Fitting a nanobody to an archaeal dihydroneopterin aldolase

A surface that mixes hydrophobic side chains, polar groups and exposed backbone poses a double problem. A binder must cover the greasy parts closely, yet offer new hydrogen bonds to any polar atoms it cuts off from water. Here the surface belonged to an archaeal dihydroneopterin aldolase, and the binder was a nanobody.

Target sequence: MIDPARKYFHCTDRERAIFESGIKLGAIFHQYTGVPINESNREDIERTIEKSVMLQPFVKSVSVSINIDGHGNTSFRYMSLSGDMLDVRLTIKYKDQEVNARMQYMQDLDYPLMYLEE

Starting nanobody: QVQLVETGGGLVQAGGSLRLSCVASGGNFTSLFMGWFRQAPGKERDFVAGIIVPPNFTYYQDSVKGRFTISRDNAKNTVYLQMNSLKPEDTAVYYCKANIPLPSSPSELIEVWGRGTLVTVSS

Modelled complex:
């Protein structure tokens, strides 16, 4: 894969892969805010976000689950997607390095945590 | 400051067609939702059709599937709604919506709505 930004990075390949995973999760958290969603289109929206993220450089795979329970969900009415509804598993591959990362809302922290998985 | 301007509304007989356009100006956003909503007299504003780019995914309220088609101009933040086989129950003010970055805080998105364009479908 061609990487025209390589000259700006002064880090190991693993450090680059970790950095890219953080950027992708942060972007995913914000960029789908306000998308109309209800139970009848939830799975279609999950697959759409996955397809969109797969277009980004260095993304090997992504899995998106949206939790709309407890947010006033009905199949009749639409609600606005927010980042804290997202549970995302992301695999970044940069050269020979793979990094697994996840974003999910942690009830005990009251926070949408972004972190590395093993 | 982003503005959305809808055009293309008007009076049409049942079974007819209209094409709505929505131009987003002053906006600077990527990978954003654009969509159409409508509000009939005495009703709440309802979702009609949405497009997410990328990957250019479209989805529709059940009552308009097969009759309405949303599309977006490749190089512009312009969204269209092609409305075919119109019915009197499609009569409403149609609004365009976009989710855009707030200029002073780009990590935050705001919802921007157009002023609306009236569609009247006569029997």
């Amino acid at each position: 894969m061609i990487d025209p930004a390589r000259k700006y990075f002064h880090c190991t390949d693993r450090e680059r892969a970790i950095f890219e995973s953080g950027i992708k999760l942060g972007a995913i958290f914000h960029q789908y805010t306000g998308v109309p969603i209800n139970e009848s289109n939830r799975e279609d929206i999950e697959r759409t976000i996955e397809k969109s993220v797969m277009l980004q450089p260095f993304v090997k795979s992504v899995s998106v689950s949206i939790n709309i329970d407890g947010h006033g969900n009905t199949s009749f009415r639409y609600m606005s997607l927010s980042g804290d509804m997202l549970d995302v598993r992301l695999t970044i591959k940069y050269k020979d390095q793979e990094v697994n990362a996840r974003m999910q809302y942690m009830q005990d922290l009251d926070y949408p945590l972004m972190y590395l998985e093993e | 400051q982003v503005q959305l301007v809808e055009t293309g509304g008007g009076l049409v007989q049942a079974g007819g067609s209209l094409r709505l356009s929505c131009v987003a100006s002053g906006g600077n956003f990527t990978s954003l939702f654009m969509g159409w909503f409508r509000q009939a007299p005495g009703k709440e504003r309802d979702f009609v059709a949405g497009i997410i780019v990328p990957p250019n995914f479209t989805y529709y309220q059940d009552s308009v599937k097969g009759r309405f088609t949303i599309s977006r101009d490749n190089a512009k933040n312009t969204v269209y709604l092609q409305m075919n086989s119109l019915k009197p129950e499609d009569t409403a003010v149609y609004y365009c919506k976009a989710n855009i970055p707030l200029p002073s805080s780009p990590s935050e998105l705001i919802e921007v709505w157009g002023r609306g364009t009236l569609v009247t479908v006569s029997s």

All structures, and every gain or loss in binding, came from computation and not from experiment. Residues are numbered sequentially along each chain, without an antibody numbering scheme, and mutations always refer to the binder.

In the starting model, binder Phe33 in CDR1, Tyr59 in CDR2 and the framework residues Phe37 and Phe47 gathered around target Pro36. Other CDR2 residues lay along the target helix bearing Ile45, Thr48 and Ser52, while CDR3 reached target His30 through Gly34. Binder Glu44 formed a salt bridge with target Arg77.

Trial 1, Pro54→Leu + Tyr59→Pro, was predicted to be very harmful. Binder Pro54 had touched target Leu55 and made a backbone hydrogen bond to Ser52. Tyr59 had hydrogen-bonded to the backbone of target Pro36 while resting against Asn41 and Ile45. Proline has neither tyrosine's reach nor its hydroxyl, which may explain why the variant could not be placed reliably. The starting design was kept.

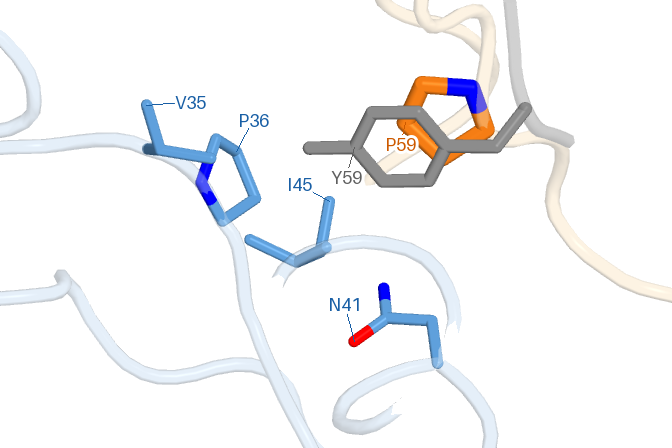
Tyr59→Pro, overlaid on the earlier pose near target Val35, Pro36, Asn41 and Ile45, with the old side chain gray, the new one orange and target residues blue. In every panel, a dashed line is a polar contact in that particular model; a bond that most other predictions lack is treated as absent in the text.

With Met34→Ala + Pro101→Thr in trial 2, the modelled interface improved. Neither position, in CDR1 and CDR3 respectively, touched the target consistently before or after, so contacts do not explain the gain. A smaller side chain and a freer backbone may have let the loops settle differently. This became the best design so far.

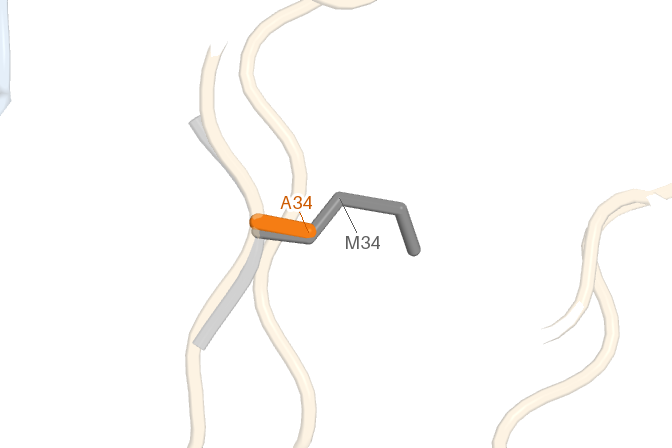
Met34→Ala, with no target residue near enough to draw.

Trial 3, Pro54→Gly + Tyr59→Pro, was expected to give a much weaker binder. No dependable pose remained to show the former contacts with target Ser52, Leu55 and Pro36. Residue 54 had now been made both larger and smaller with the same result, casting suspicion on the shared proline at 59.

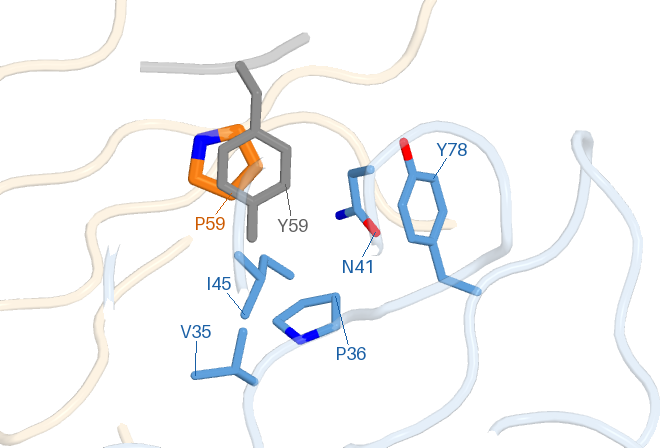
Tyr59→Pro beside target Val35, Pro36, Asn41, Ile45 and Tyr78.

The modelled interface deteriorated in trial 4, with Asn56→Asp + Leu109→Ile. Residue 56 in CDR2 had no lasting target contact in either form. In CDR3, Leu109 had rested on target Thr33, whereas isoleucine met His30 and Gln31. Branching closer to the backbone may have suited this spot less well, though the added charge could also have mattered.

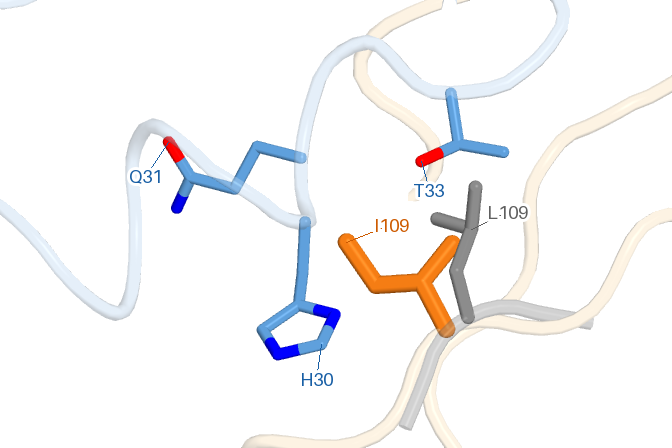
Leu109→Ile near target His30, Gln31 and Thr33.

Phe33→Ala + Tyr59→Trp, in trial 5, was predicted to do great harm, and no trustworthy pose emerged. Binder Phe33 had covered target Val35 and Pro36, which a methyl group could hardly do. Tryptophan kept an aromatic ring at 59 but was bulkier and lacked the hydroxyl. Either change could have disturbed the fit around Pro36.

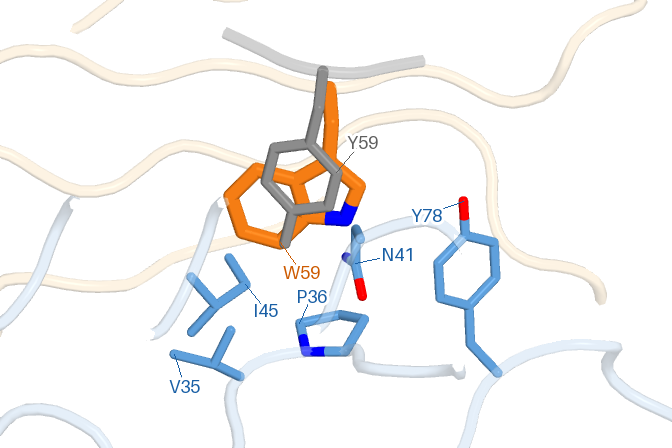
Tyr59→Trp with target Val35, Pro36, Asn41, Ile45 and Tyr78.

In trial 6, Phe33→Tyr + Glu111→Gly made the modelled interface deteriorate sharply, leaving the binder's position uncertain. Tyrosine brought a hydroxyl toward the nonpolar target Val35 and Pro36, where it may have lacked room or a partner. Binder Glu111 had only grazed target Thr33 and Gly34, but glycine there could have loosened CDR3.

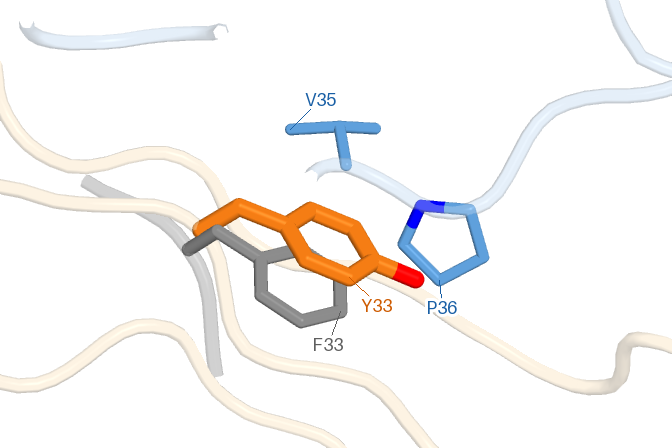
Phe33→Tyr next to target Val35 and Pro36.

Trial 7 brought Phe33→Ile + Phe57→Thr, and a far weaker binder was expected. Two rings went at once, one from target Val35 and Pro36 and the other, in CDR2, from Asp44, Ile45 and Thr48. Isoleucine is hydrophobic but not flat, and threonine is small and polar. The complex could not be modelled with confidence, plausibly because too much packing surface was lost.

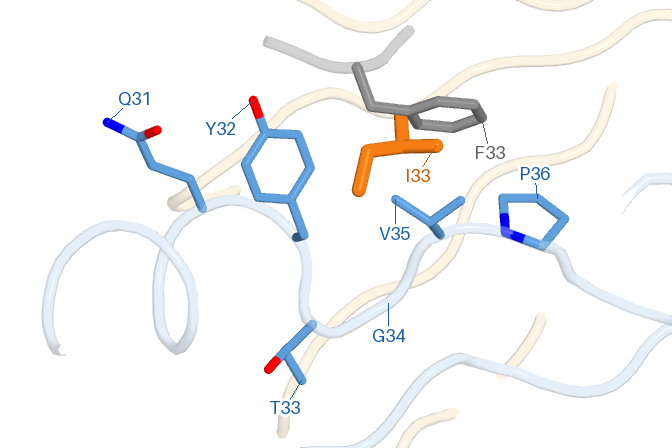
Phe33→Ile along the target stretch from Gln31 to Pro36.

Lys97→His + Leu109→Val was predicted to be harmless in trial 8, though it brought no clear gain and was not kept. Lys97 in CDR3 had hydrogen-bonded to the backbone of target Gly34, which the shorter histidine merely brushed. Valine left target Thr33 for His30 and Gln31. The lysine bond thus seemed dispensable, and since valine moved as isoleucine had, that move alone probably did not explain trial 4.

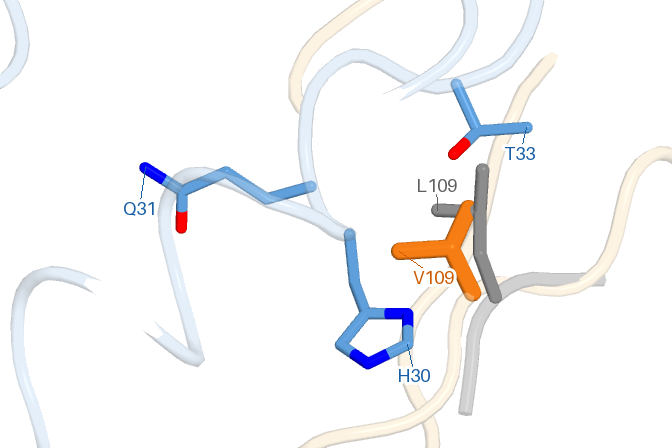
Leu109→Val near target His30, Gln31 and Thr33.

Trial 9, Leu32→Phe + Asn99→Phe, was predicted to be strongly harmful. In CDR1, Leu32 had touched target Gln31 and Tyr32, but phenylalanine kept only Gln31. In CDR3, Asn99 had hydrogen-bonded to the backbone of target Thr33, and its replacement simply lay against Thr33 and Gly34. Binder Leu109 also lost Thr33. Covering polar backbone with a ring that cannot bond to it was a likely cost.

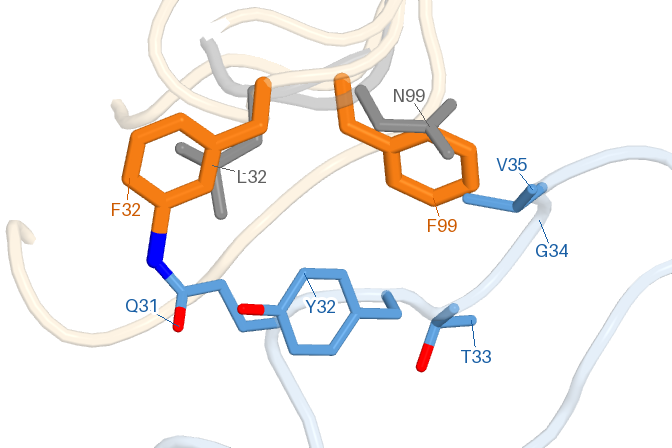
Leu32→Phe and Asn99→Phe facing target Gln31 through Val35.

A weaker binder was expected from Leu32→Met + Glu111→Pro in trial 10. Methionine preserved the contacts with target Gln31 and Tyr32, while proline gave up glutamate's faint touch on Thr33 and Gly34. Elsewhere, binder Lys97 lost its bond to target Gly34 and Leu109 left Thr33. These losses all lay in CDR3, suggesting that proline had distorted that loop.

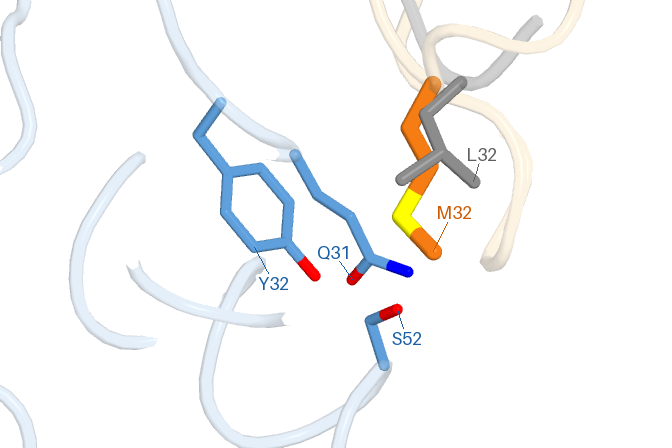
Leu32→Met with target Gln31, Tyr32 and Ser52.

Pro55→Arg + Leu109→Ile, in trial 11, caused a severe deterioration of the modelled interface, with no credible pose. Pro55 in CDR2 had sat against target Thr48 and Lys51, and Leu109 against Thr33. A long, positive arginine may have been crowded by the helix or repelled by Lys51, although the isoleucine had also been part of an earlier setback.

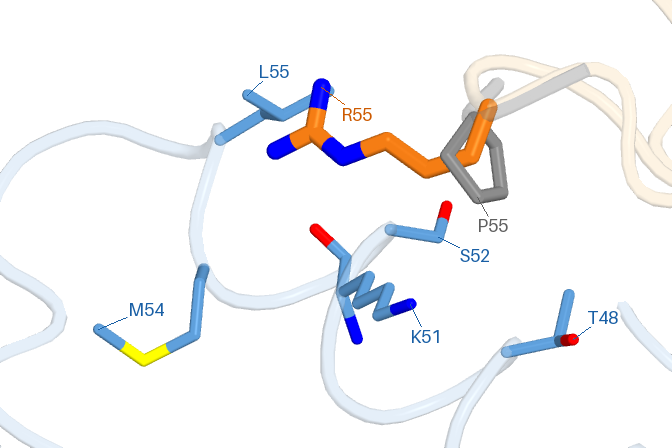
Pro55→Arg, overlaid on the earlier pose near target Thr48, Lys51, Ser52 and Leu55.

For trial 12, Leu32→Phe + Tyr59→Leu, the expectation was a much weaker binder. Leucine kept target Ile45 but lost Asn41 and the hydrogen bond to Pro36, while the new phenylalanine traded Tyr32 for His30. The whole pose shifted. Binder Ile52 and Pro55 left target Thr48, Ile52 reached Tyr32, and Pro54 left Leu55 and made a backbone bond to Gln31. Hydrophobicity alone at 59 may have been too little to hold the register.

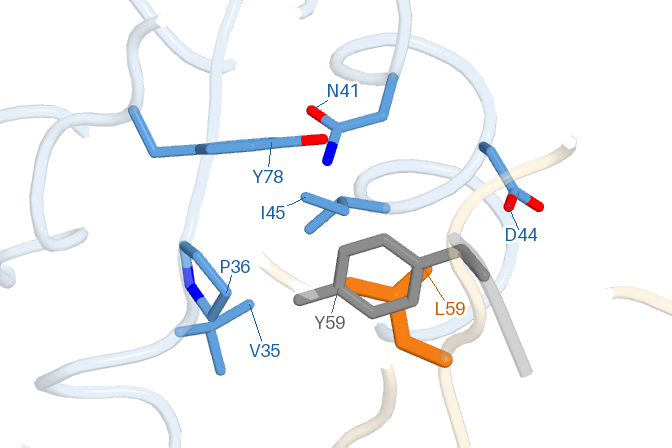
Tyr59→Leu among target Pro36, Asn41, Asp44 and Ile45.

Trial 13, Tyr59→Glu + Leu109→Asn, was predicted to be highly harmful and yielded no reliable pose. Glutamate could neither donate a hydrogen bond to the backbone of target Pro36 nor offer Ile45 a ring. Asparagine also made polar the side chain that had covered target Thr33. The trial 2 design remained the best so far.

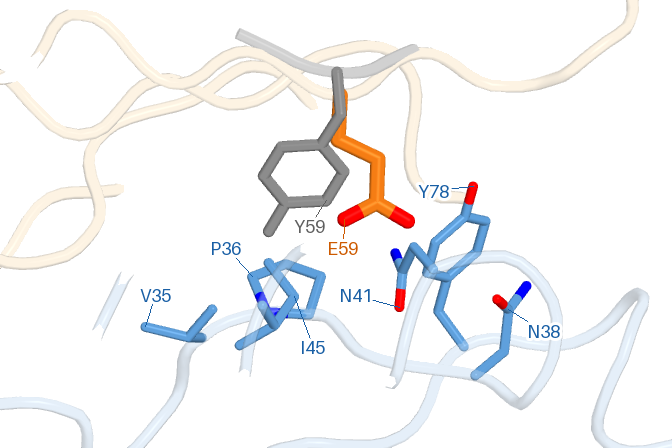
Tyr59→Glu, overlaid on the earlier pose near target Pro36, Asn38, Asn41 and Ile45.

Trial 14, Pro55→Ala + Ser107→Gly, was expected to give a stronger binder. Alanine met target Tyr32 instead of Thr48 and Lys51, while residue 107 in CDR3 still only skimmed His30. Binder Ile52 exchanged target Thr48 for Tyr32, Val35 and Ile45, although Leu32 lost Tyr32 and Pro54 lost Leu55. Removing a proline may have let CDR2 settle onto more hydrophobic surface, but neither mutation was tested alone. Both joined the best design so far.

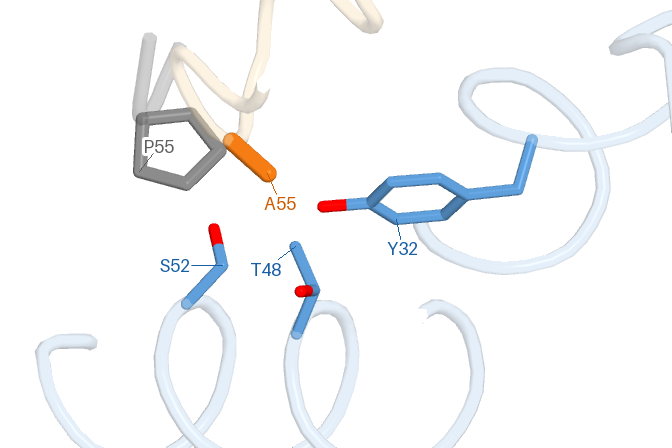
Pro55→Ala near target Tyr32, Thr48 and Ser52, with the old binder overlaid on the new pose.

Pro54→Val + Asn56→Asp was predicted to be helpful in trial 15. Pro54 had by then been resting on target Gln31, and valine reached Tyr32 as well. Asp56 made no lasting contact, while binder Leu32 lost target Gln31 and Ile52 lost Ile45. Valine against the tyrosine ring was a plausible, unproven source of the gain. Both mutations were kept, so the aspartate from trial 4 was evidently acceptable in this setting.

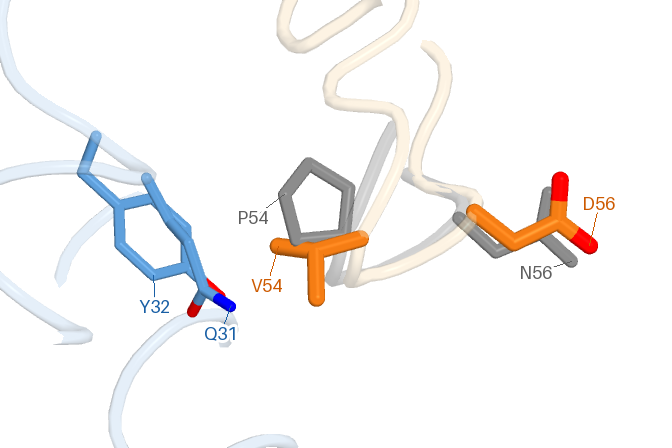
Pro54→Val and Asn56→Asp, with target Gln31 and Tyr32.

Under Asn28→Thr + Leu109→Ile in trial 16, the modelled interface deteriorated greatly. Residue 28 in CDR1 stayed clear of the target, and isoleucine lost leucine's light touch on Thr33 and Gly34. Binder Leu32 regained target Gln31 and Lys97 its bond to Gly34, but Val54 lost Gln31, Tyr59 lost Asn41, and Asn99 lost its own bond to the Gly34 backbone. The damage therefore seemed largely indirect.

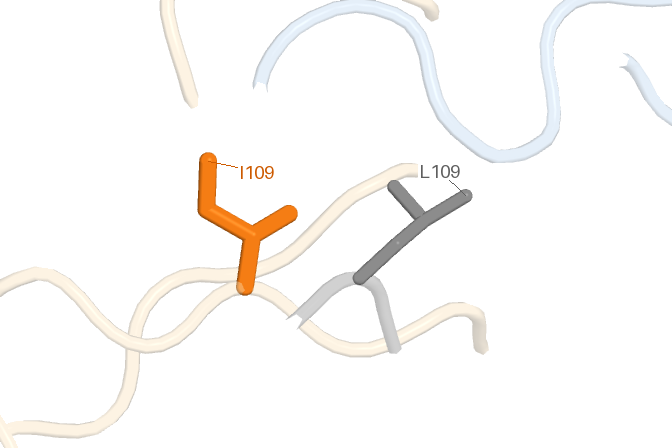
Leu109→Ile, with the old binder overlaid on the new pose and no target residue near enough to draw.

Trial 17, Phe33→Ala + Glu111→Asn, was expected to produce a far weaker binder, and its pose was unresolved. Glu111 had been only marginally in touch with target Gly34 and Ser80. Losing the ring over target Val35 and Pro36 seemed the likelier cause, though a structural role for the glutamate could not be excluded.

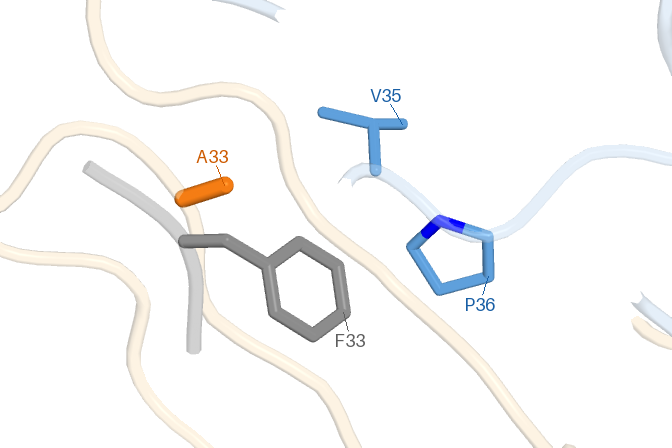
Phe33→Ala beside target Val35 and Pro36.

The best design overall came from trial 15 and carried Met34→Ala + Pro54→Val + Pro55→Ala + Asn56→Asp + Pro101→Thr + Ser107→Gly. It was expected to be a much stronger binder than the start, and its interface was modelled with confidence.

Final nanobody: QVQLVETGGGLVQAGGSLRLSCVASGGNFTSLFAGWFRQAPGKERDFVAGIIVVADFTYYQDSVKGRFTISRDNAKNTVYLQMNSLKPEDTAVYYCKANITLPSSPGELIEVWGRGTLVTVSS

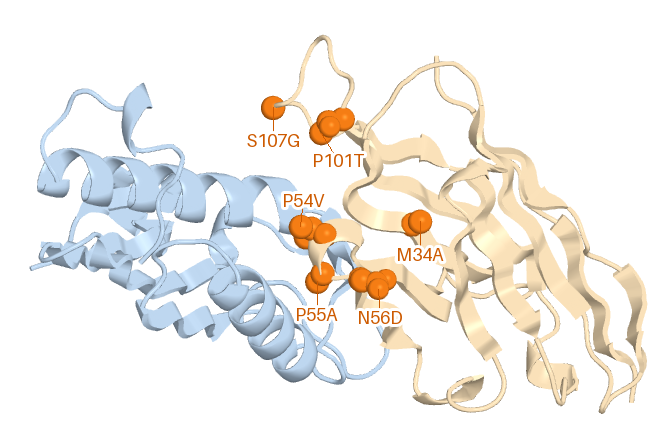
The final complex, with the target pale blue, the binder pale orange and side chains that differ from the start as orange spheres.

The predictions favor an aromatic enclosure for target Pro36, built from binder Phe33, Phe37, Phe47 and Tyr59. Phe33 also covered target Val35, Phe47 met Tyr78, and Tyr59 combined packing on Asn41 and Ile45 with a backbone hydrogen bond. They also favor compact hydrophobic side chains at binder positions 52 and 54 against target Tyr32, a small residue at 55, Phe57 on target Thr48, and a polar Asn99 to bond to the Gly34 backbone. The starting salt bridge was not among the final contacts.

The predictions argue against replacing Phe33 or Tyr59, even with other aromatics. They also disfavor phenylalanine at binder position 32 or 99, arginine at 55, isoleucine at 109 and changes to Glu111. Because mutations always came in pairs, these warnings are firmest where a position fared badly with several different partners.